# Nanobody variants against a DUF7668 domain-containing protein

A leucine ends the chain of the target, a DUF7668 domain-containing protein from an unclassified Emticicia, and lies beside a surface of acidic and aromatic side chains where a nanobody is modelled to bind. All structures and binding effects described here are computed predictions, not experimental findings.

Target sequence: MKKNNIEKILKKVVEYLTDGNYNLVYENDKNKRLSIAEIETAIKEYNGTISFPPNNAFDNFYDYNDESSNENFIEFNLWFDNSESDLTLSITIYETGEYSIEDIHVL

Starting nanobody sequence: QVQLVETGGGLVQAGGSLRLSCAASGNDFKFIIMGWYRQAPGKQRELVAAISITGFPKYADSVQGRFTISRDNAKNAVYLQMNSLTPEDTAVYFCNALRRDLDNRRELIEYWGQGTQVTVSS

A model of the two together, with the target as the first chain:
């Protein structure tokens, strides 16, 4: 999957999280491994206030797969108080534009 | 099967420097987190530094500014540069790594090295 397609979906999910739209994150999650409450708790119990990253931050993710894959497993650090944090979004992004939240985990 | 092998420990005088290295063997996967813990005699094991697969570092307050963690994802290795060492840094240093369980991606599998002794003399 091309990097730009990954970044597009990633931005959408992070926007939902930043806006507190946890129900939208959950409803659009293909596999629904985390409940709405688990998503909300992971964000709200972290010290600080979630903030939307600068655009260039979306270039900085780890992809376990390559561009030839039709699904890509991604690690991306969420931002709090306008700084990169150790709270990591683990997400699978599908070529269809769908996604699955795998985990939201601190370092 | 997977082994974490530490190198670079030893005896150093206060104010000195050491570089610890840890490499994983027996695996073809990457670790979401790699890092270093230390344990002095009679003390609890404590985090020294950790680094995410994206390269984001985290440090214990006691080592901030003196120690630098880095990783080489291609070599499955993590490094700890330790500067301005004091006798209070004397401990066994353990390499630690966490991987995603490919069958249950919410689960992390934890690995530990055998440890390497660091001794800082006054």
């Amino acid at each position: 999957m091309k990097k730009n397609n990954i970044e597009k979906i990633l931005k959408k999910v992070v926007e939902y999280l930043t806006d507190g739209n946890y129900n939208l994150v959950y409803e659009n999650d293909k596999n629904k491994r985390l409940s709405i409450a688990e998503i909300e708790t992971a964000i709200k119990e972290y010290n600080g206030t979630i903030s939307f990253p600068p655009n260039n931050a979306f270039d900085n993710f780890y992809d376990y797969n390559d561009e030839s894959s039709n699904e890509n497993f991604i690690e991306f650090n969420l931002w709090f108080d306008n700084s990169e944090s150790d709270l990591t979004l683990s997400i699978t992004i599908y070529e269809t534009g769908e996604y699955s939240i795998e985990d939201i985990h601190v370092l | 099967q997977v082994q974490l092998v530490e190198t670079g420990g030893g005896l150093v005088q206060a104010g000195g420097s050491l570089r610890l290295s840890c490499a994983a063997s027996g695996n073809d996967f990457k670790f979401i987190i790699m890092g270093w813990y230390r344990q002095a005699p009679g003390k609890q094991r404590e985090l020294v530094a950790a680094i995410s697969i994206t390269g984001f570092p985290k440090y214990a307050d006691s080592v901030q500014g003196r120690f630098t963690i880095s990783r080489d994802n291609a070599k499955n290795a993590v490094y700890l540069q330790m500067n301005s060492l004091t006798p209070e840094d004397t401990a066994v240093y353990f390499c630690n790594a966490l991987r995603r369980d490919l069958d249950n991606r919410r689960e992390l599998i934890e690995y530990w090295g055998q440890g390497t002794q660091v001794t800082v003399s006054s």

Numbering runs sequentially along each chain and follows no antibody scheme. Every change is in the binder, and each variant is built from and compared with the current lead, initially the starting nanobody.

## CDR2 and neighboring CDR1

The first variant is Ile32Met/Ile51Ser/Lys58Arg. In the starting binder, Ile32 rests against target Glu75, Ile51 grazes target Leu107, and Lys58 touches Leu107 while forming a salt bridge with target Asp86. Together, the changes are predicted to strongly disfavor binding. The variant cannot be placed reliably on the target, and no single change can be blamed.

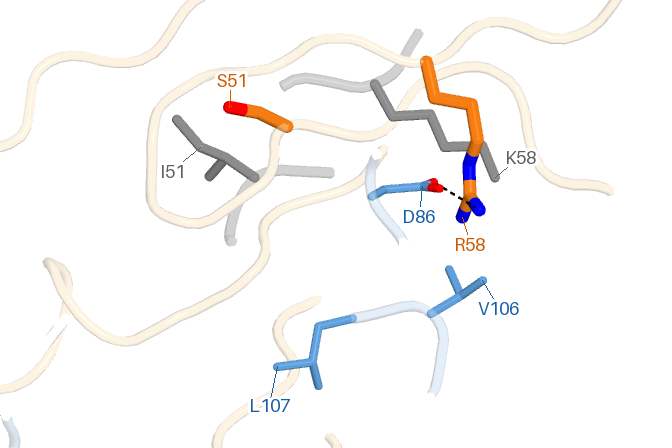
Lys58Arg and Ile51Ser near target Asp86, Val106 and Leu107, with old side chains in gray, new ones in orange and target residues in blue. Only one of the repeated predictions is pictured each time, with dashes for its possible hydrogen bonds; the description keeps to bonds found in a majority of the models.

Ile53Arg replaces a side chain lying against target Tyr62, Tyr64 and Glu75. With it introduced, predicted affinity falls sharply. No dependable complex emerges. Despite the nearby glutamate, a long, charged side chain may fit poorly against these tyrosines.

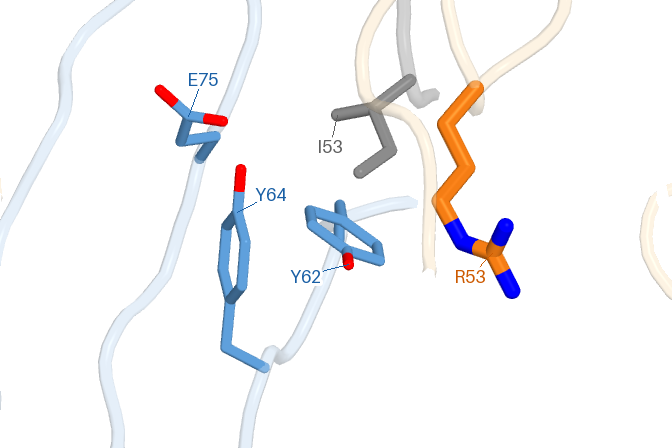
Ile53Arg beside target Tyr62, Tyr64 and Glu75.

Pro57Lys alters a residue that only brushes target Leu107. For this binder, the change is expected to help binding, and it enters the current lead. Lys57 is just as peripheral, while binder Ile32 gains contact with target His105 and binder Lys58 loses its salt bridge. These contacts do not explain the gain, though a freer backbone or added positive charge near an acidic target might.

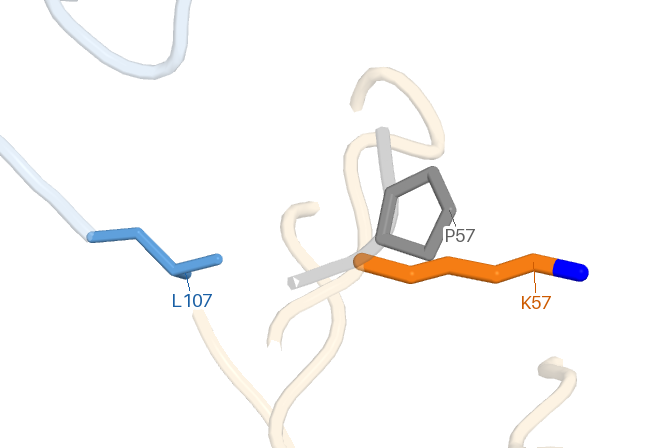
Pro57Lys near target Leu107.

In Ser52Asp/Asp103Glu, the serine has marginal contact with target Leu107 and the CDR3 aspartate has no persistent partner. The variant is the stronger binder in the model and becomes the current lead. Asp52 hydrogen-bonds to target Asn77, whereas binder Glu103 stays unengaged. Binder Lys58 regains its salt bridge, Ile32 trades target His105 for Leu107, and Ile53 and Thr54 leave target Glu75. The new hydrogen bond is a plausible contributor, but neither change is tested alone.

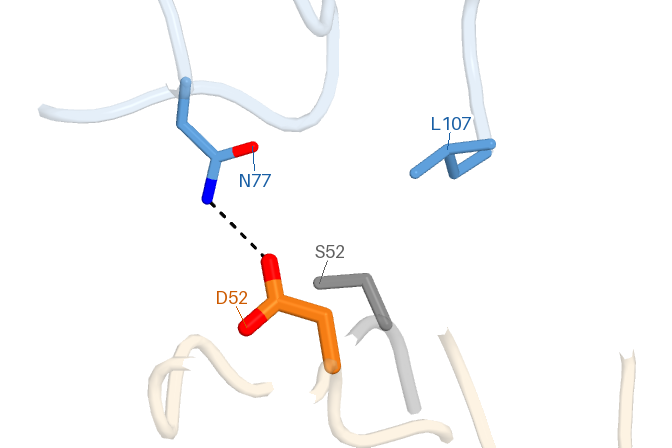
Ser52Asp with target Asn77 and Leu107.

Ile32Phe/Phe56Tyr alters the CDR1 residue touching target Glu75 and Leu107 and the CDR2 ring lying along target Glu84, Ser85 and Asp86. The model estimates that the pair greatly diminishes binding. The variant's placement is uncertain, and either the bulk at position 32 or the hydroxyl at 56 could be responsible.

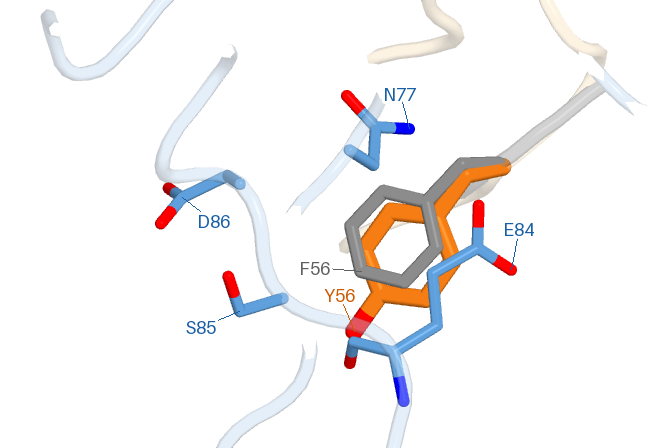
Phe56Tyr, with the variant laid onto the earlier design's pose, near target Asn77, Glu84, Ser85 and Asp86.

## CDR3 and CDR1 along the target's strands

Arg105Thr replaces an arginine that lies against target Phe73 and Glu102, pairs with the latter's charge and hydrogen-bonds to target Thr92. This change is predicted to weigh heavily against binding. No credible pose is found, probably because threonine has neither the reach nor the charge to keep those interactions.

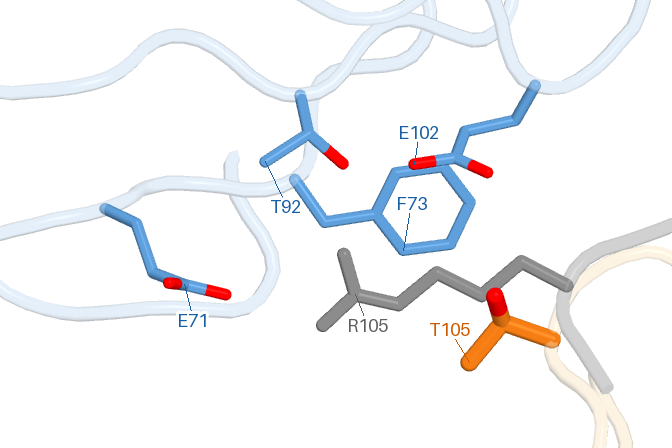
Arg105Thr, with the variant laid onto the earlier design's pose, near target Glu71, Phe73, Thr92 and Glu102.

Ile32Ala shortens the side chain that meets target Glu75 and Leu107. With alanine here, computed affinity drops steeply. The complex is no longer well defined, suggesting that a methyl group leaves too much of this space empty.

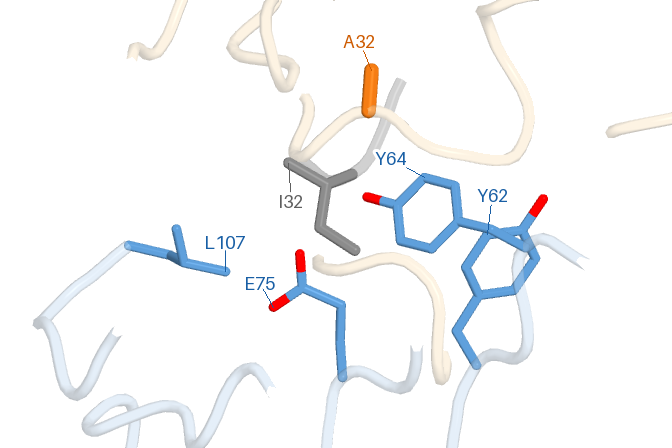
Ile32Ala, with the variant laid onto the earlier design's pose, near target Tyr62, Tyr64, Glu75 and Leu107.

Leu102His changes a residue nestled against target Tyr64 and Phe73. It is expected to hinder binding severely. The histidine makes no lasting contact, and although binder Thr54 gains a hydrogen bond to target Asn77, binder Ile32 and Lys58 lose contacts with target Leu107. A polar ring seems a poor substitute for leucine on this aromatic patch.

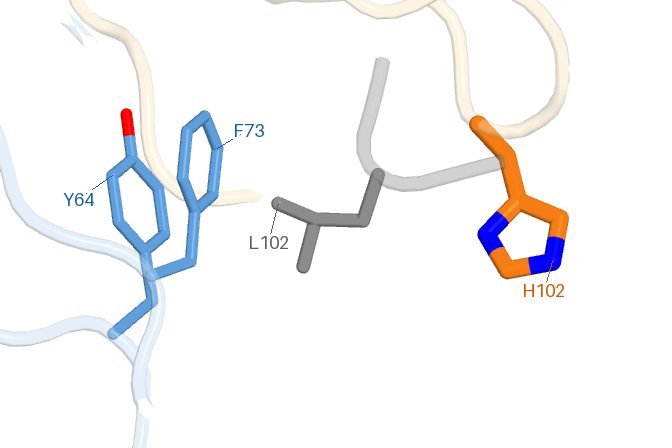
Leu102His beside target Tyr64 and Phe73.

Leu98Lys replaces a CDR3 residue with no consistent target contact. This variant is predicted to be the stronger binder and is carried forward. Lys98 reaches target Leu107, and binder Arg106 gains contact with target Asp103. Lysine's length probably helps, and its charge may suit the target's terminal carboxylate, although no salt bridge is seen.

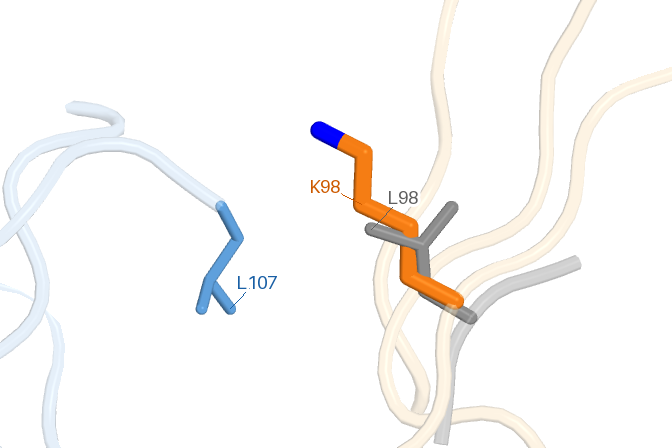
Leu98Lys beside target Leu107.

Arg106Asn removes a side chain that touches target Asp103 and forms a salt bridge with target Glu38. The model estimates a large loss of binding. It offers no trustworthy arrangement, plausibly because a short, neutral amide cannot serve this acidic region.

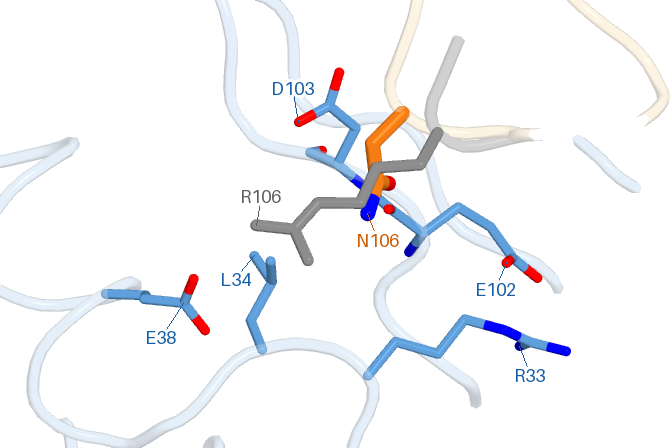
Arg106Asn, with the variant laid onto the earlier design's pose, near target Arg33, Leu34, Glu38, Glu102 and Asp103.

## Contacts around the target's aromatic residues

Ile53Phe enlarges a residue that now touches only target Tyr62. The change disfavors binding in the model. The ring spreads across target Phe61, Tyr62, Glu75, Phe76, Asn77 and Leu107, and binder Thr54 hydrogen-bonds to target Glu84. However, binder Asp52 comes close to the like-charged Glu84, and binder Arg106 leaves target Asp103. As with arginine, a larger side chain may disturb the fit, so broader contact need not be better.

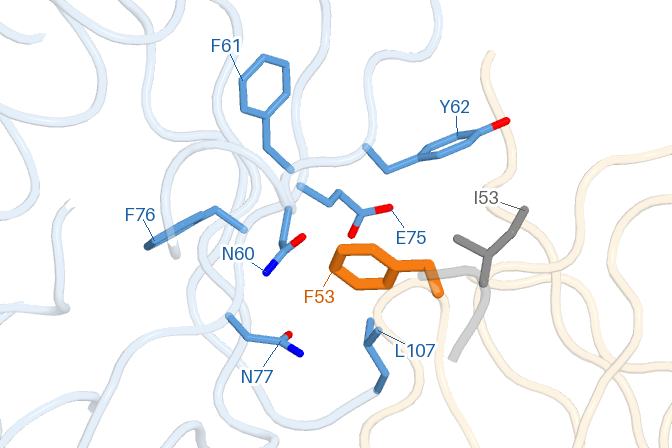
Ile53Phe among target Asn60, Phe61, Tyr62, Glu75, Phe76, Asn77 and Leu107.

Ile33Val/Lys58Pro/Leu102Met changes residues that contact, respectively, target Leu107, Asp86, and Tyr64 with Phe73. With all three introduced, predicted affinity falls substantially. The binder finds no convincing position. Proline cannot keep the salt bridge and may distort the backbone, but its effect is not isolated.

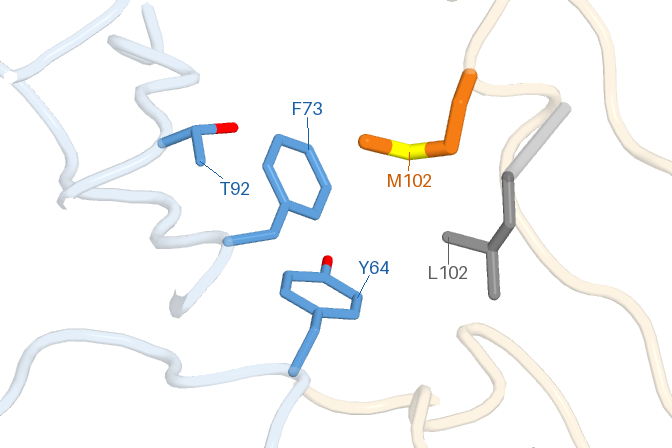
Leu102Met near target Tyr64, Phe73 and Thr92.

Phe56Tyr/Arg105Phe/Arg106Lys alters the ring beside target Glu84 to Asp86 and the arginines paired with target Glu102 and Glu38. The combination is expected to hinder binding greatly. The nanobody settles differently: Phe105 meets target Asn28 and Glu98, Tyr56 and Lys106 lack stable partners, and binder Ile33 and Leu102 lose target Leu107 and Phe73, respectively. Losing the arginines may release CDR3, though Tyr56 could also contribute.

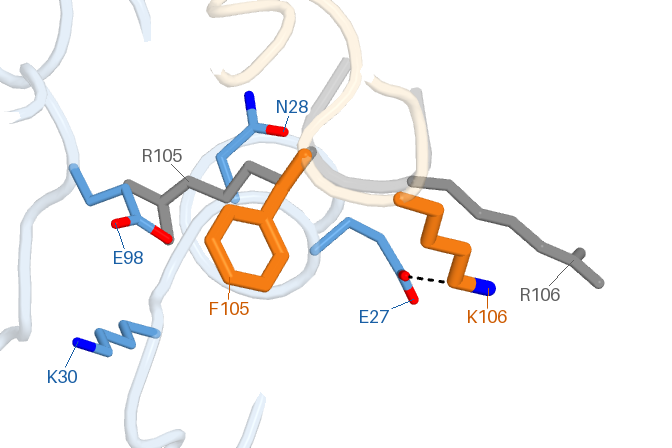
Arg105Phe and Arg106Lys, with the old binder laid onto the new pose, near target Glu27, Asn28, Lys30 and Glu98.

Ile32Trp/Arg105Ile/Arg106His replaces the same arginines and the isoleucine now touching target Tyr62, Glu75 and Leu107. In the model, this variant is by far the weaker binder. Trp32 makes no sustained contact, Ile105 still lies against target Phe73 and Glu102, and His106 hydrogen-bonds to target Arg33 and Glu102. Both arginines' salt bridges are gone, which these contacts may not offset, but the changes cannot be separated.

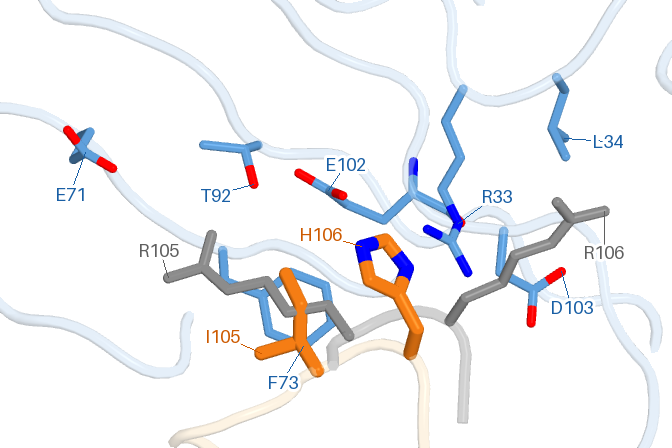
Arg106His and Arg105Ile near target Arg33, Leu34, Glu71, Phe73, Thr92, Glu102 and Asp103.

Arg100Leu replaces a residue that lies against target Tyr64 and Phe73, forms salt bridges with target Glu75 and Asp103, and hydrogen-bonds to target Ser90. The model estimates that binding is greatly diminished. Leu100 keeps only Phe73, and binder Ile32 and Arg106 also lose contacts. The position appears to need arginine's charged tip as well as its hydrocarbon stem.

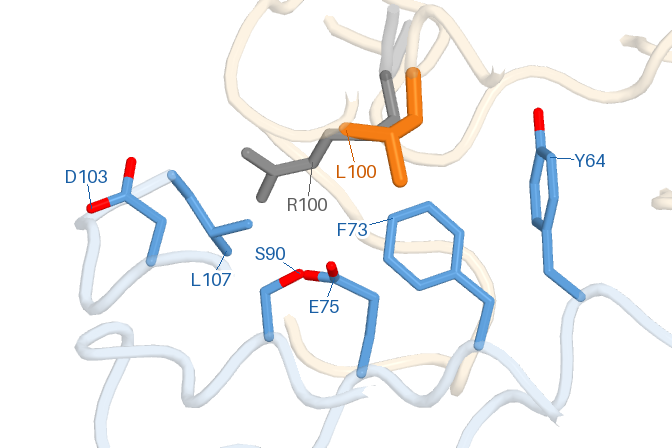
Arg100Leu among target Tyr64, Phe73, Glu75, Ser90, Asp103 and Leu107.

In Ile32Val/Ile33Leu/Glu110Asp, both isoleucines touch target Leu107, Ile32 also meets target Tyr62 and Glu75, and the CDR3 glutamate has no regular partner. These changes are predicted to favor binding and are kept. Val32 retains Glu75 and Leu107 but not Tyr62, Leu33 stays on Leu107, and Asp110 remains unengaged. The contacts do not account for the gain or assign it to one change.

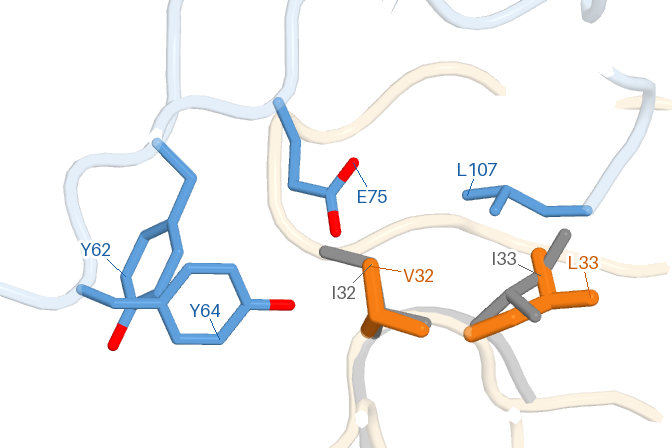
Ile32Val and Ile33Leu near target Tyr62, Tyr64, Glu75 and Leu107.

## The whole interface

The best design carries Ile32Val/Ile33Leu/Ser52Asp/Pro57Lys/Leu98Lys/Asp103Glu/Glu110Asp. It is predicted to bind far better than the starting nanobody, with a confidently modelled interface.

Its sequence: QVQLVETGGGLVQAGGSLRLSCAASGNDFKFVLMGWYRQAPGKQRELVAAIDITGFKKYADSVQGRFTISRDNAKNAVYLQMNSLTPEDTAVYFCNAKRRDLENRRELIDYWGQGTQVTVSS

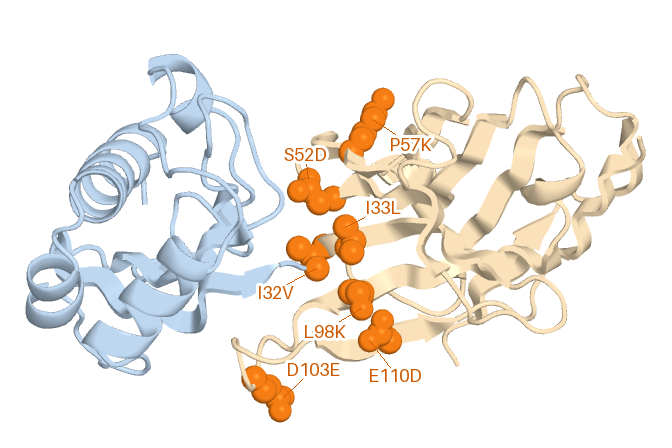
The whole final complex, with the target in pale blue, the binder in pale orange and side chains that differ from the start as orange spheres.

The predictions favor arginines at binder positions 100, 105 and 106, facing the target's acidic strands. In the best design, Arg100 pairs with target Glu75, Arg105 pairs with target Glu71, and Arg106 rests against target Asp103. They also favor aliphatic side chains against the target's aromatics, with binder Leu102 on Tyr64 and Phe73 and binder Ile53 on Tyr62.

Around target Leu107, the favored arrangement has binder Val32, Leu33, Lys98 and Leu108. In CDR2, it includes Lys57, Asp52 bonded to target Asn77, and Phe56 and Lys58 by target Asp86, although only Lys57 among these is tested alone.

The predictions argue against short or uncharged replacements for the arginines, histidine at 102, larger residues at 53 and alanine at 32. Larger residues at 32 also fare poorly in the model, but only in combination with other changes.